# Tuning a Helical Minibinder Against a HotDog ACOT-Type Domain

The target is the HotDog ACOT-type domain-containing protein from Gemella.

Target sequence: MQEVMNYKDTRIENFHTIYPNHMNRHDTLFGGQTLYWLDDVQGLVIRRYTHLPFFTASIDTYQFLDVVHRHEALIINSYISRVGTRSVEIFAELSAFNHETRHTRLVGICFSTFAINRDTVLEKPLPKVEYTDEISKFVSSSYADRQSGKLSARQFCKEYLKYYNK

Starting binder: GYEEMTFEELSALVRRHKRQNQFGAAYDVIDAMMAMNADNPKRQKAILRLFLQVIKAQKAYERAVAAS

In silico complex, binder last:
């Protein structure tokens, strides 16, 4: 019997306060600091999903939409967006919370691939993941169009923003 | 400045900073590379590979320091 999980069971949400030591010389958050934190979050997504040893195979897409400033908080919301035979895709939504305006805005998205080490024997197929709301269904169902090039990263973000702003 | 360097020269500079455990310097170069190549998807993919390499090296370095 193949296991089925709800995508929410794989979801991790982390908040990071932005301090001066996180800022580049242009007074915006270092891309490296963002991706460093994102790699940690996505490792936790894997740990919620499986005990099998996965590694980060690639960062497939990182769409920068806006800078993050000092005195803002970076919010990383991430979950499994596709299950392959020996790999998973992990989606991340990056938001900034502005303490002055109390507004939250989308600042980026990321798709990454995590894979099982080639030496690991799979005794069962990886658990399936089901998507139960409009935004997670859009993210997961877009995979084929994102891989074929029918849906560019910029087009994905335009559509994603419609759900994000609801 | 970075503007006068080729993509290959900047990539080599990132790898040099990584080898020297100068992770902040590596990220500074990578941030510039991302901005300079914003409209080049092929180069964006190559830069993301560099990002991942530097992140993995930094985390390995930090684990080694924590264990000593």
């Amino acid at each position: 019997m193949q296991e089925v999980m709800n995508y929410k069971d794989t979801r991790i949400e982390n908040f990071h306060t932005i301090y001066p030591n996180h800022m580049n010389r242009h007074d915006t958050l270092f891309g490296g600091q963002t991706l460093y934190w994102l790699d940690d979050v996505q490792g936790l997504v894997i740990r919620r999903y499986t005990h099998l040893p996965f590694f980060t195979a690639s960062i497939d897409t990182y769409q920068f939409l806006d800078v993050v400033h000092r005195h803002e908080a970076l919010i990383i919301n991430s979950y499994i967006s596709r299950v392959g035979t020996r790999s998973v895709e992990i989606f991340a939504e990056l938001s900034a919370f502005n303490h002055e305006t109390r507004h939250t805005r989308l600042v980026g998205i990321c798709f990454s691939t995590f894979a099982i080490n080639r030496d690991t024997v799979l005794e069962k197929p990886l658990p399936k993941v089901e998507y139960t709301d409009e935004i997670s269904k859009f993210v997961s169902s877009s995979y084929a169009d994102r891989q074929s090039g029918k849906l560019s990263a910029r087009q994905f973000c335009k559509e994603y923003l419609k759900y994000y702003n609801k | 400045g970075y503007e006068e360097m080729t993509f290959e020269e900047l990539s080599a500079l990132v790898r040099r900073h990584k080898r020297q455990n100068q992770f902040g310097a590596a990220y500074d170069v990578i941030d510039a590379m991302m901005a300079m190549n914003a409209d080049n998807p092929k180069r964006q993919k190559a830069i993301l590979r560099l990002f991942l390499q530097v992140i993995k090296a930094q985390k390995a370095y930090e684990r080694a320091v924590a264990a000593s």

Every structure and every binding outcome below was computed from predicted models; nothing was measured in a laboratory.

## Helix 2, beside the target's F30

The first variant carried one edit, G24F, on helix 2 of the binder. It was predicted to bind better than the starting design and became the best design so far. G24 had no side chain to offer and made no lasting contact with the target. F24 lay against the target's F30, and the likely gain was a new hydrophobic, aromatic contact where there had been none. Elsewhere, the binder's I55 lost its contact with the target's D39.

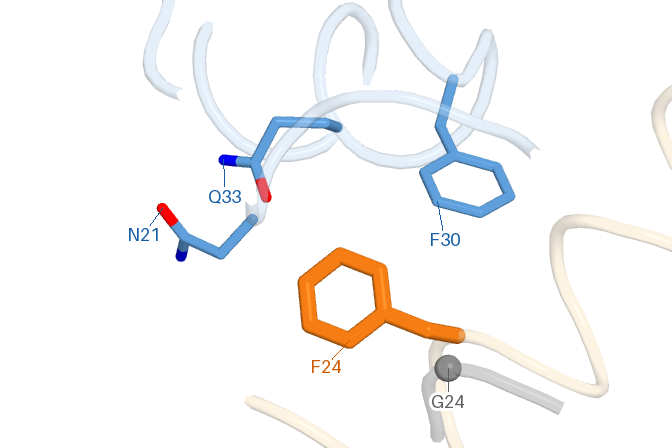
Close-up of G24F, with the old side chain in gray, the new one in orange and target residues N21, F30 and Q33 in blue. These views use one predicted model apiece and draw its polar contacts as dashes; the text follows the consensus of the predictions, so the two can differ.

## Helix 3 near T56, and the binder's outer positions

The next variant paired two helix 3 edits, I47V and K56R. In silico it performed about the same as the best design so far, which therefore stayed in place. Neither I47 nor V47 touched the target in a lasting way. K56 had hydrogen-bonded to the backbone of the target's T56 and rested against that residue; R56 kept the hydrogen bond but not the packing. Both side chains are positively charged and polar, which probably explains why the swap mattered so little.

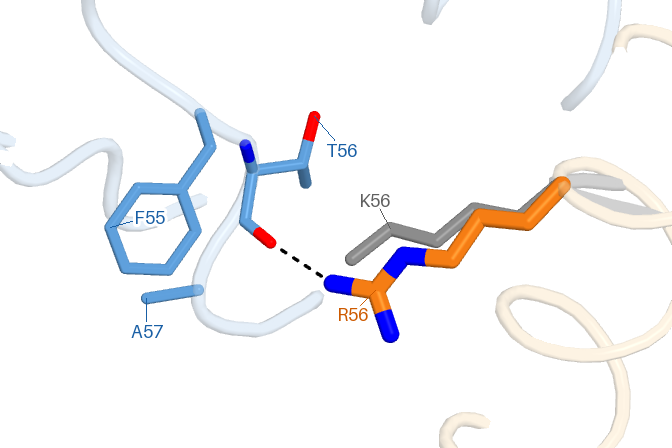
Close-up of K56R from the variant that also carried I47V, with target residues F55, T56 and A57 drawn.

K56R was then tried alone. It was predicted to be harmless, neither helping nor hurting, and was not carried forward. Once more the hydrogen bond to the backbone of the target's T56 survived while the packing on T56 was lost. That packing seems to have contributed little.

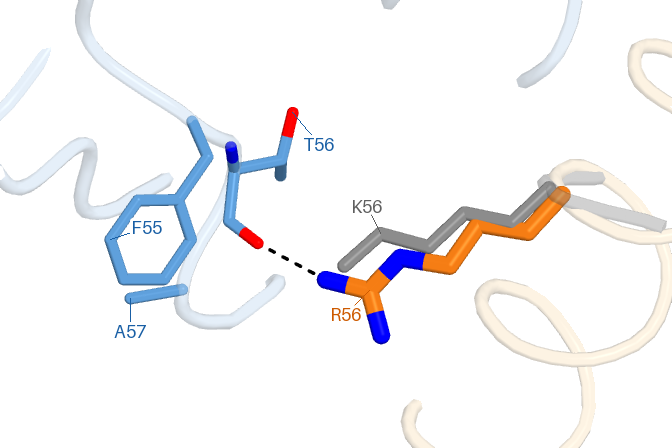
Close-up of K56R as a single edit, with target residues F55, T56 and A57 drawn.

Another variant made the edit K18R on helix 1. Its predicted binding was level with that of the best design so far, which was kept. Neither the lysine nor the arginine reached the target, so an even result is what one would expect from a swap that also preserved the charge.

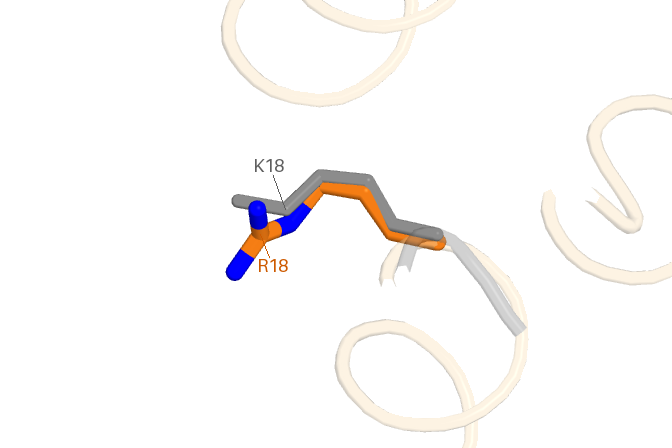
Close-up of K18R, where no target residue is close enough to be drawn.

D39G changed the loop between helices 2 and 3. This edit, too, was predicted to make no real difference, and the best design so far stood. The binder's D39 had formed a salt bridge with the target's R154, and G39 formed no contact at all. The model therefore appears to give that salt bridge little weight, perhaps because it sits at the margin of the interface.

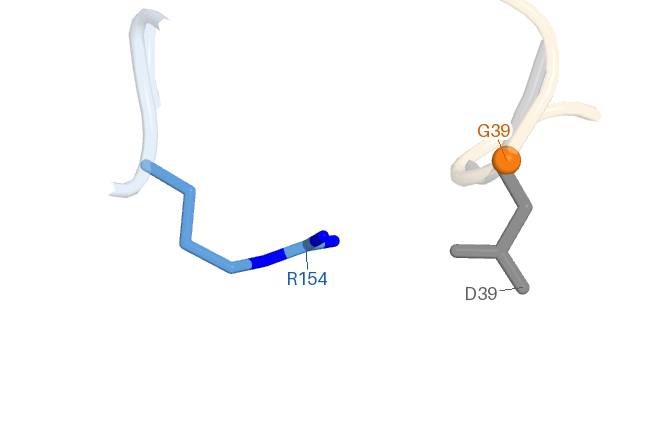
Close-up of D39G, with target residue R154 drawn.

## Positions 24 and 58, and the loop after helix 2

Two edits came together in the next variant: F24Y on helix 2 and Q58R on helix 3. It outperformed the best design so far in silico and replaced it. Y24 still packed on the target's F30, and it added contact with H22 and a hydrogen bond to Q33. R58 kept Q58's packing on the target's Y36 and also hydrogen-bonded to Q33. Both edits added polar contacts, which may have helped, but this variant cannot show which edit mattered.

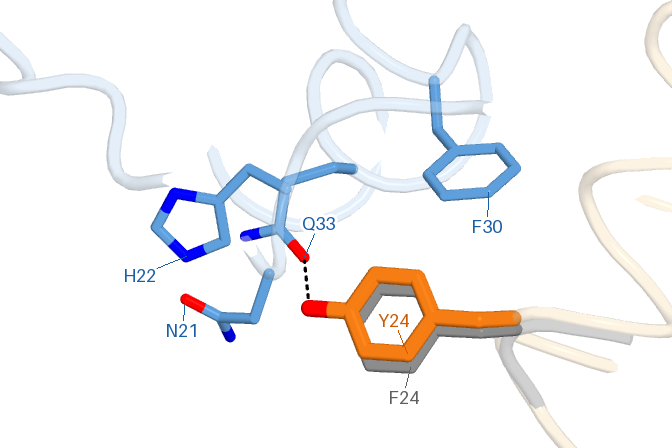
Close-up of F24Y, with target residues N21, H22, F30 and Q33 drawn.

The following variant combined Y24F with I30L, both on helix 2. It was expected to be a stronger binder still, and it became the best design so far, with R58 retained. The contacts do not explain this gain. F24 kept its packing on the target's F30 but gave up the contact with H22 and the hydrogen bond to Q33, while neither I30 nor L30 touched the target steadily. At the least, the tyrosine's extra contacts were not essential. Any benefit from L30 would have to be indirect, and it was not isolated.

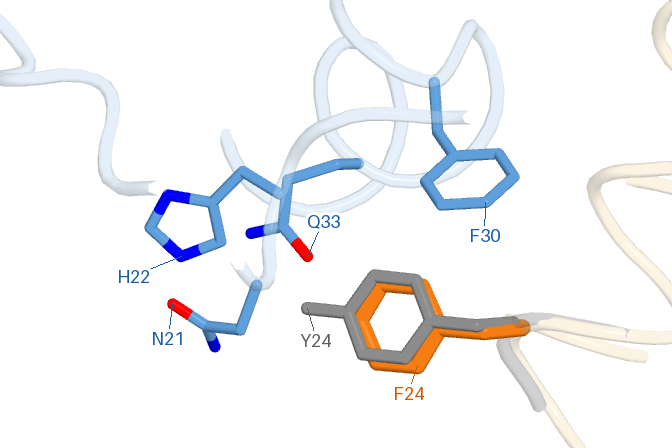
Close-up of Y24F, with target residues H22, F30, Q33 and N21 drawn.

A38Q placed a longer, polar side chain in the loop after helix 2. The variant was predicted to bind about as well as the best design so far, so nothing changed. A38 had made no lasting contact, and Q38 only grazed the target's R154. So slight a contact offers little reason to expect a gain.

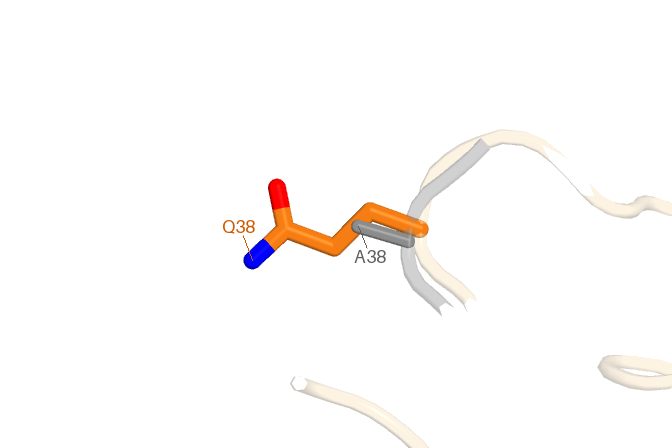
Close-up of A38Q, where no target residue is close enough to be drawn.

## Helix 2 over the target's N24, R25 and G31

The next variant joined D31E on helix 2 with K59Q on helix 3. It was predicted to bind worse and was set aside. E31 kept the hydrogen bond to the backbone of the target's G31, and it gained a hydrogen bond to N24 and packing on F30 and G31. K59 had formed salt bridges with the target's D39 and D40; Q59, which is uncharged, managed only a hydrogen bond to D39. That lost charge pairing is a plausible cause, though the two edits were not separated.

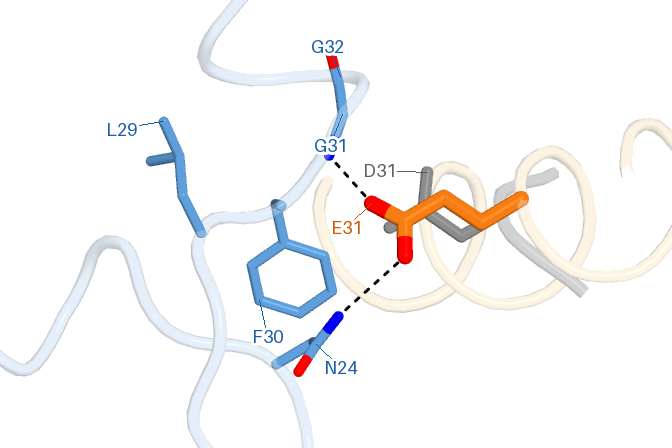
Close-up of D31E, with target residues N24, L29, F30, G31 and G32 drawn.

D31Y on helix 2 was then paired with L48K on helix 3. This variant was predicted to be much the weaker binder, and the best design so far remained. Y31 exchanged the hydrogen bond to the backbone of the target's G31 for packing on G31, T34, L35 and F64. K48 still touched I59 and T61, but it put a charge where L48 had offered a purely hydrophobic surface. The whole binder also shifted, and its D28 lost the salt bridge with the target's R25. With so much changing at once, neither edit can be singled out.

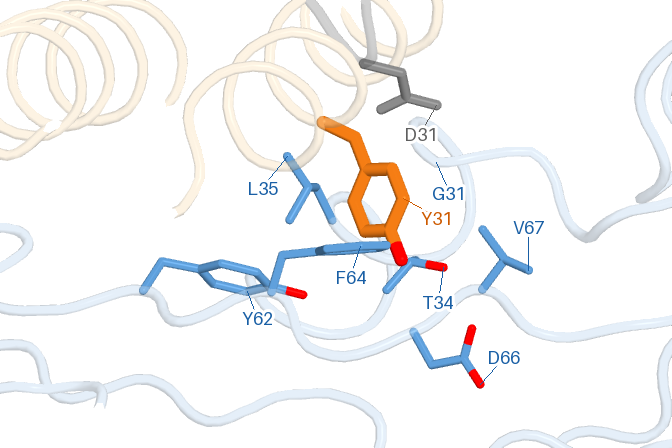
Close-up of D31Y, with target residues G31, T34, L35, Y62, F64, D66 and V67 drawn.

D28E lengthened an acidic side chain on helix 2. The edit was predicted to leave binding essentially unchanged, and D28 was retained. D28 had formed a salt bridge with the target's R25. E28 kept it and added a hydrogen bond to R25's backbone and packing on N24, R25 and F30. The shared negative charge facing R25 probably matters more than the extra reach.

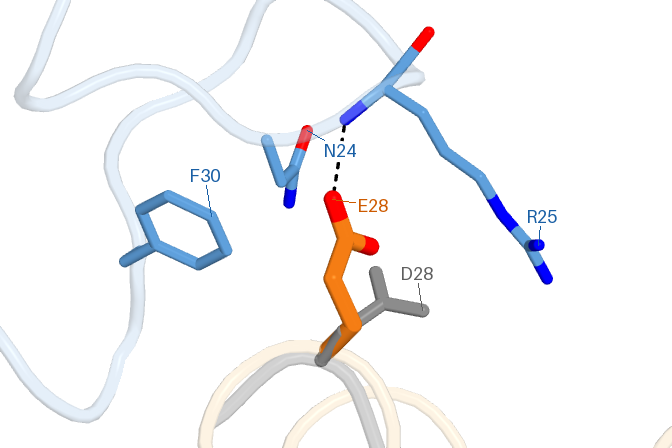
Close-up of D28E, with target residues N24, R25 and F30 drawn.

## Helix 3 across the target's helix and strands

One variant combined F24H on helix 2 with F51L on helix 3. It underperformed the best design so far in silico and was not adopted. H24 stayed against the target's F30 and gained a hydrogen bond to the backbone of N21. F51 had covered G31, G32 and L35, whereas the smaller L51 reached only L35. The lost hydrophobic coverage may account for the result, but H24 could have contributed.

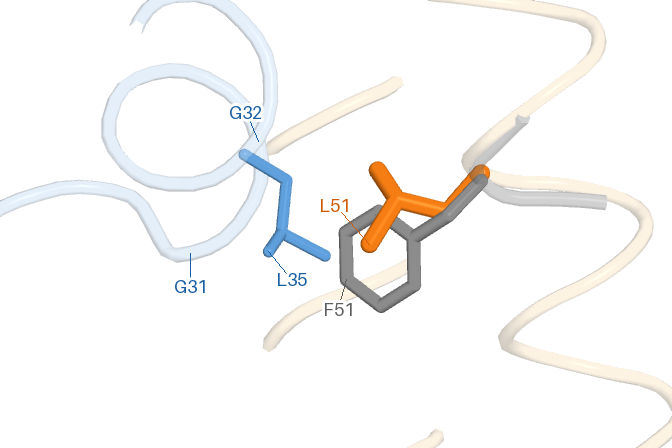
Close-up of F51L from the variant that also carried F24H, with target residues G31, G32 and L35 drawn.

K56R was tested again, now in the improved design. As before, it was predicted to be harmless but no improvement, and K56 stayed. The hydrogen bond to the backbone of the target's T56 was present with either side chain, in keeping with their shared charge.

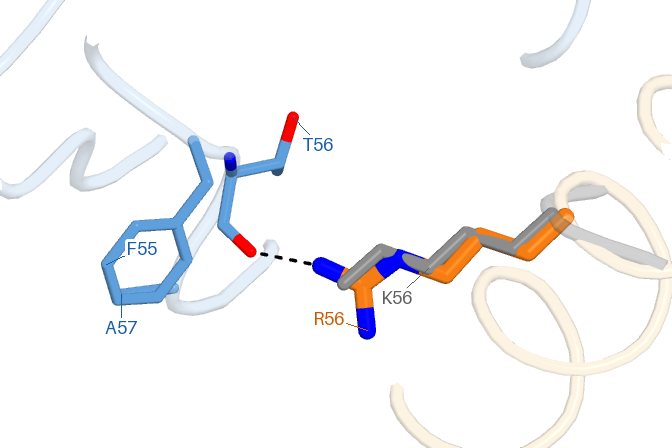
Close-up of K56R in the improved design, with target residues F55, T56 and A57 drawn.

I55V trimmed a hydrophobic side chain on helix 3. Its predicted binding matched that of the best design so far, which kept I55. V55 went on packing against the target's L35 and Y36, so the smaller aliphatic group apparently sufficed. Nearby, K56 exchanged its hydrogen bond to the backbone of T56 for a salt bridge with the target's D39, with no predicted net effect.

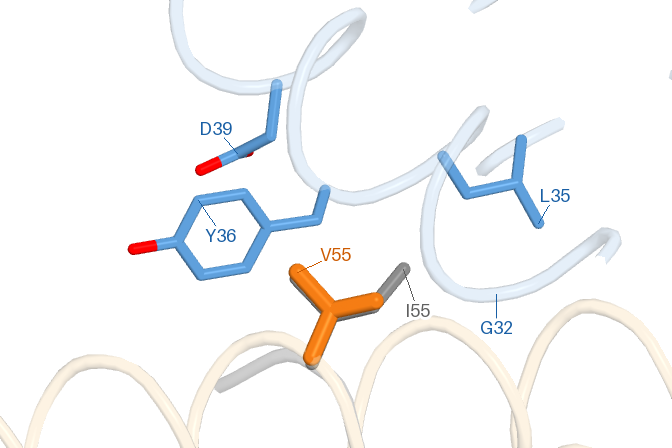
Close-up of I55V, with target residues G32, L35, Y36 and D39 drawn.

F51L returned alongside I55A, both on helix 3. The pair was predicted to diminish binding, and the best design so far held. L51 made only faint contact with the target's G31, G32 and L35, and A55 kept Y36 but lost L35. The binder's L48 also came away from I59 and T61. A thinner hydrophobic contact is the likely reason, with the blame not divisible between the edits.

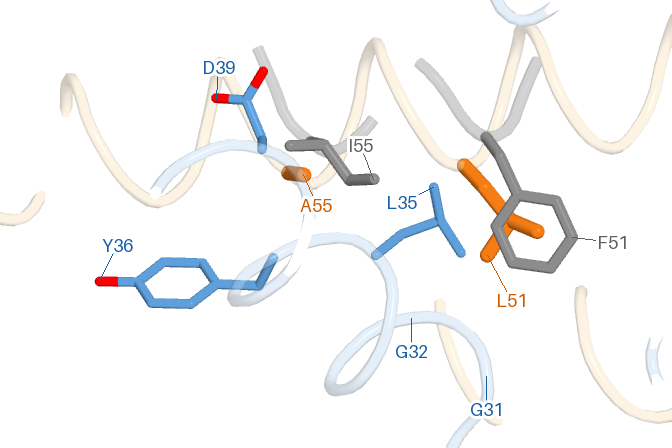
Close-up of F51L and I55A, with target residues G31, G32, L35, Y36 and D39 drawn.

Another helix 3 pair was L48W with I55D. It was predicted to bind far worse and was rejected. W48 left the target's I59 and T61 for L35 and F64, while keeping Y62. D55 replaced a hydrophobic contact with L35 and Y36 by a negative charge near the target's own D39. Repulsion between those like charges probably hurt, though the bulky W48 was changed at the same time.

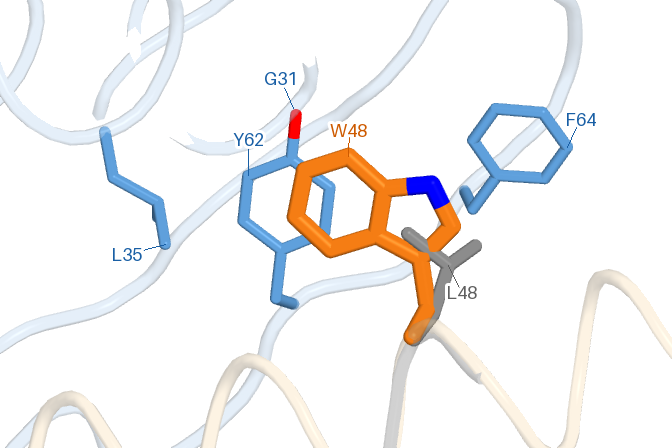
Close-up of L48W, with the old binder laid onto the new pose and target residues G31, L35, Y62 and F64 drawn.

The best design overall was therefore the one carrying G24F, I30L and Q58R, predicted to be a far stronger binder than the starting design.

Final design: GYEEMTFEELSALVRRHKRQNQFFAAYDVLDAMMAMNADNPKRQKAILRLFLQVIKARKAYERAVAAS

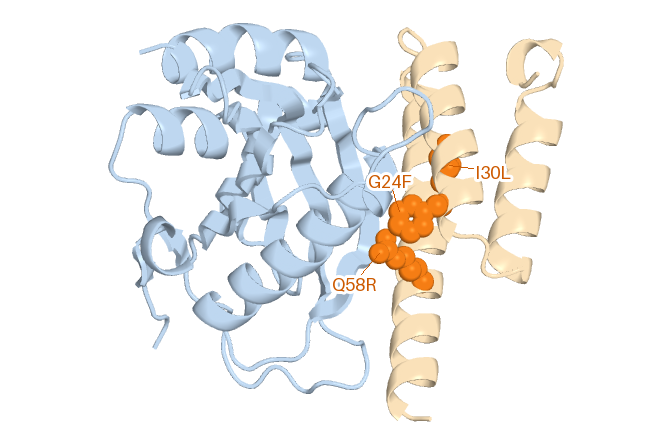
The whole final complex, with the target in pale blue, the binder in pale orange and the side chains that differ from the start as orange spheres.

## What this target wants from a binder

The predictions favor a binder whose helices 2 and 3 carry the interface. On helix 2, position 24 suits an aromatic side chain against the target's F30: phenylalanine helped on its own, and tyrosine appeared in a variant that also improved. Position 28 wants an acid facing R25, and aspartate and glutamate served equally well. Aspartate remains the favored choice at position 31, although its replacements were tested only in pairs.

On helix 3, the predictions favor hydrophobic side chains at positions 48, 51 and 55, covering the target's L35, Y36, I59, T61 and Y62. Phenylalanine is the safer choice at 51, since both variants with leucine there did worse, each with a second edit. Isoleucine and valine were equivalent at 55. Position 56 accepts lysine or arginine, position 58 favors arginine beside Q33 and Y36, and position 59 favors lysine facing D39 and D40; the evidence at 58 and 59 comes only from paired edits.

What to avoid, on these predictions, is a charge within the hydrophobic stretch of helix 3, above all a negative one near the target's D39, and smaller side chains that thin out its coverage. Edits at positions 18, 38 and 39 changed little, so effort is better spent on the two contacting helices. The benefit that arrived with L30 remains unexplained.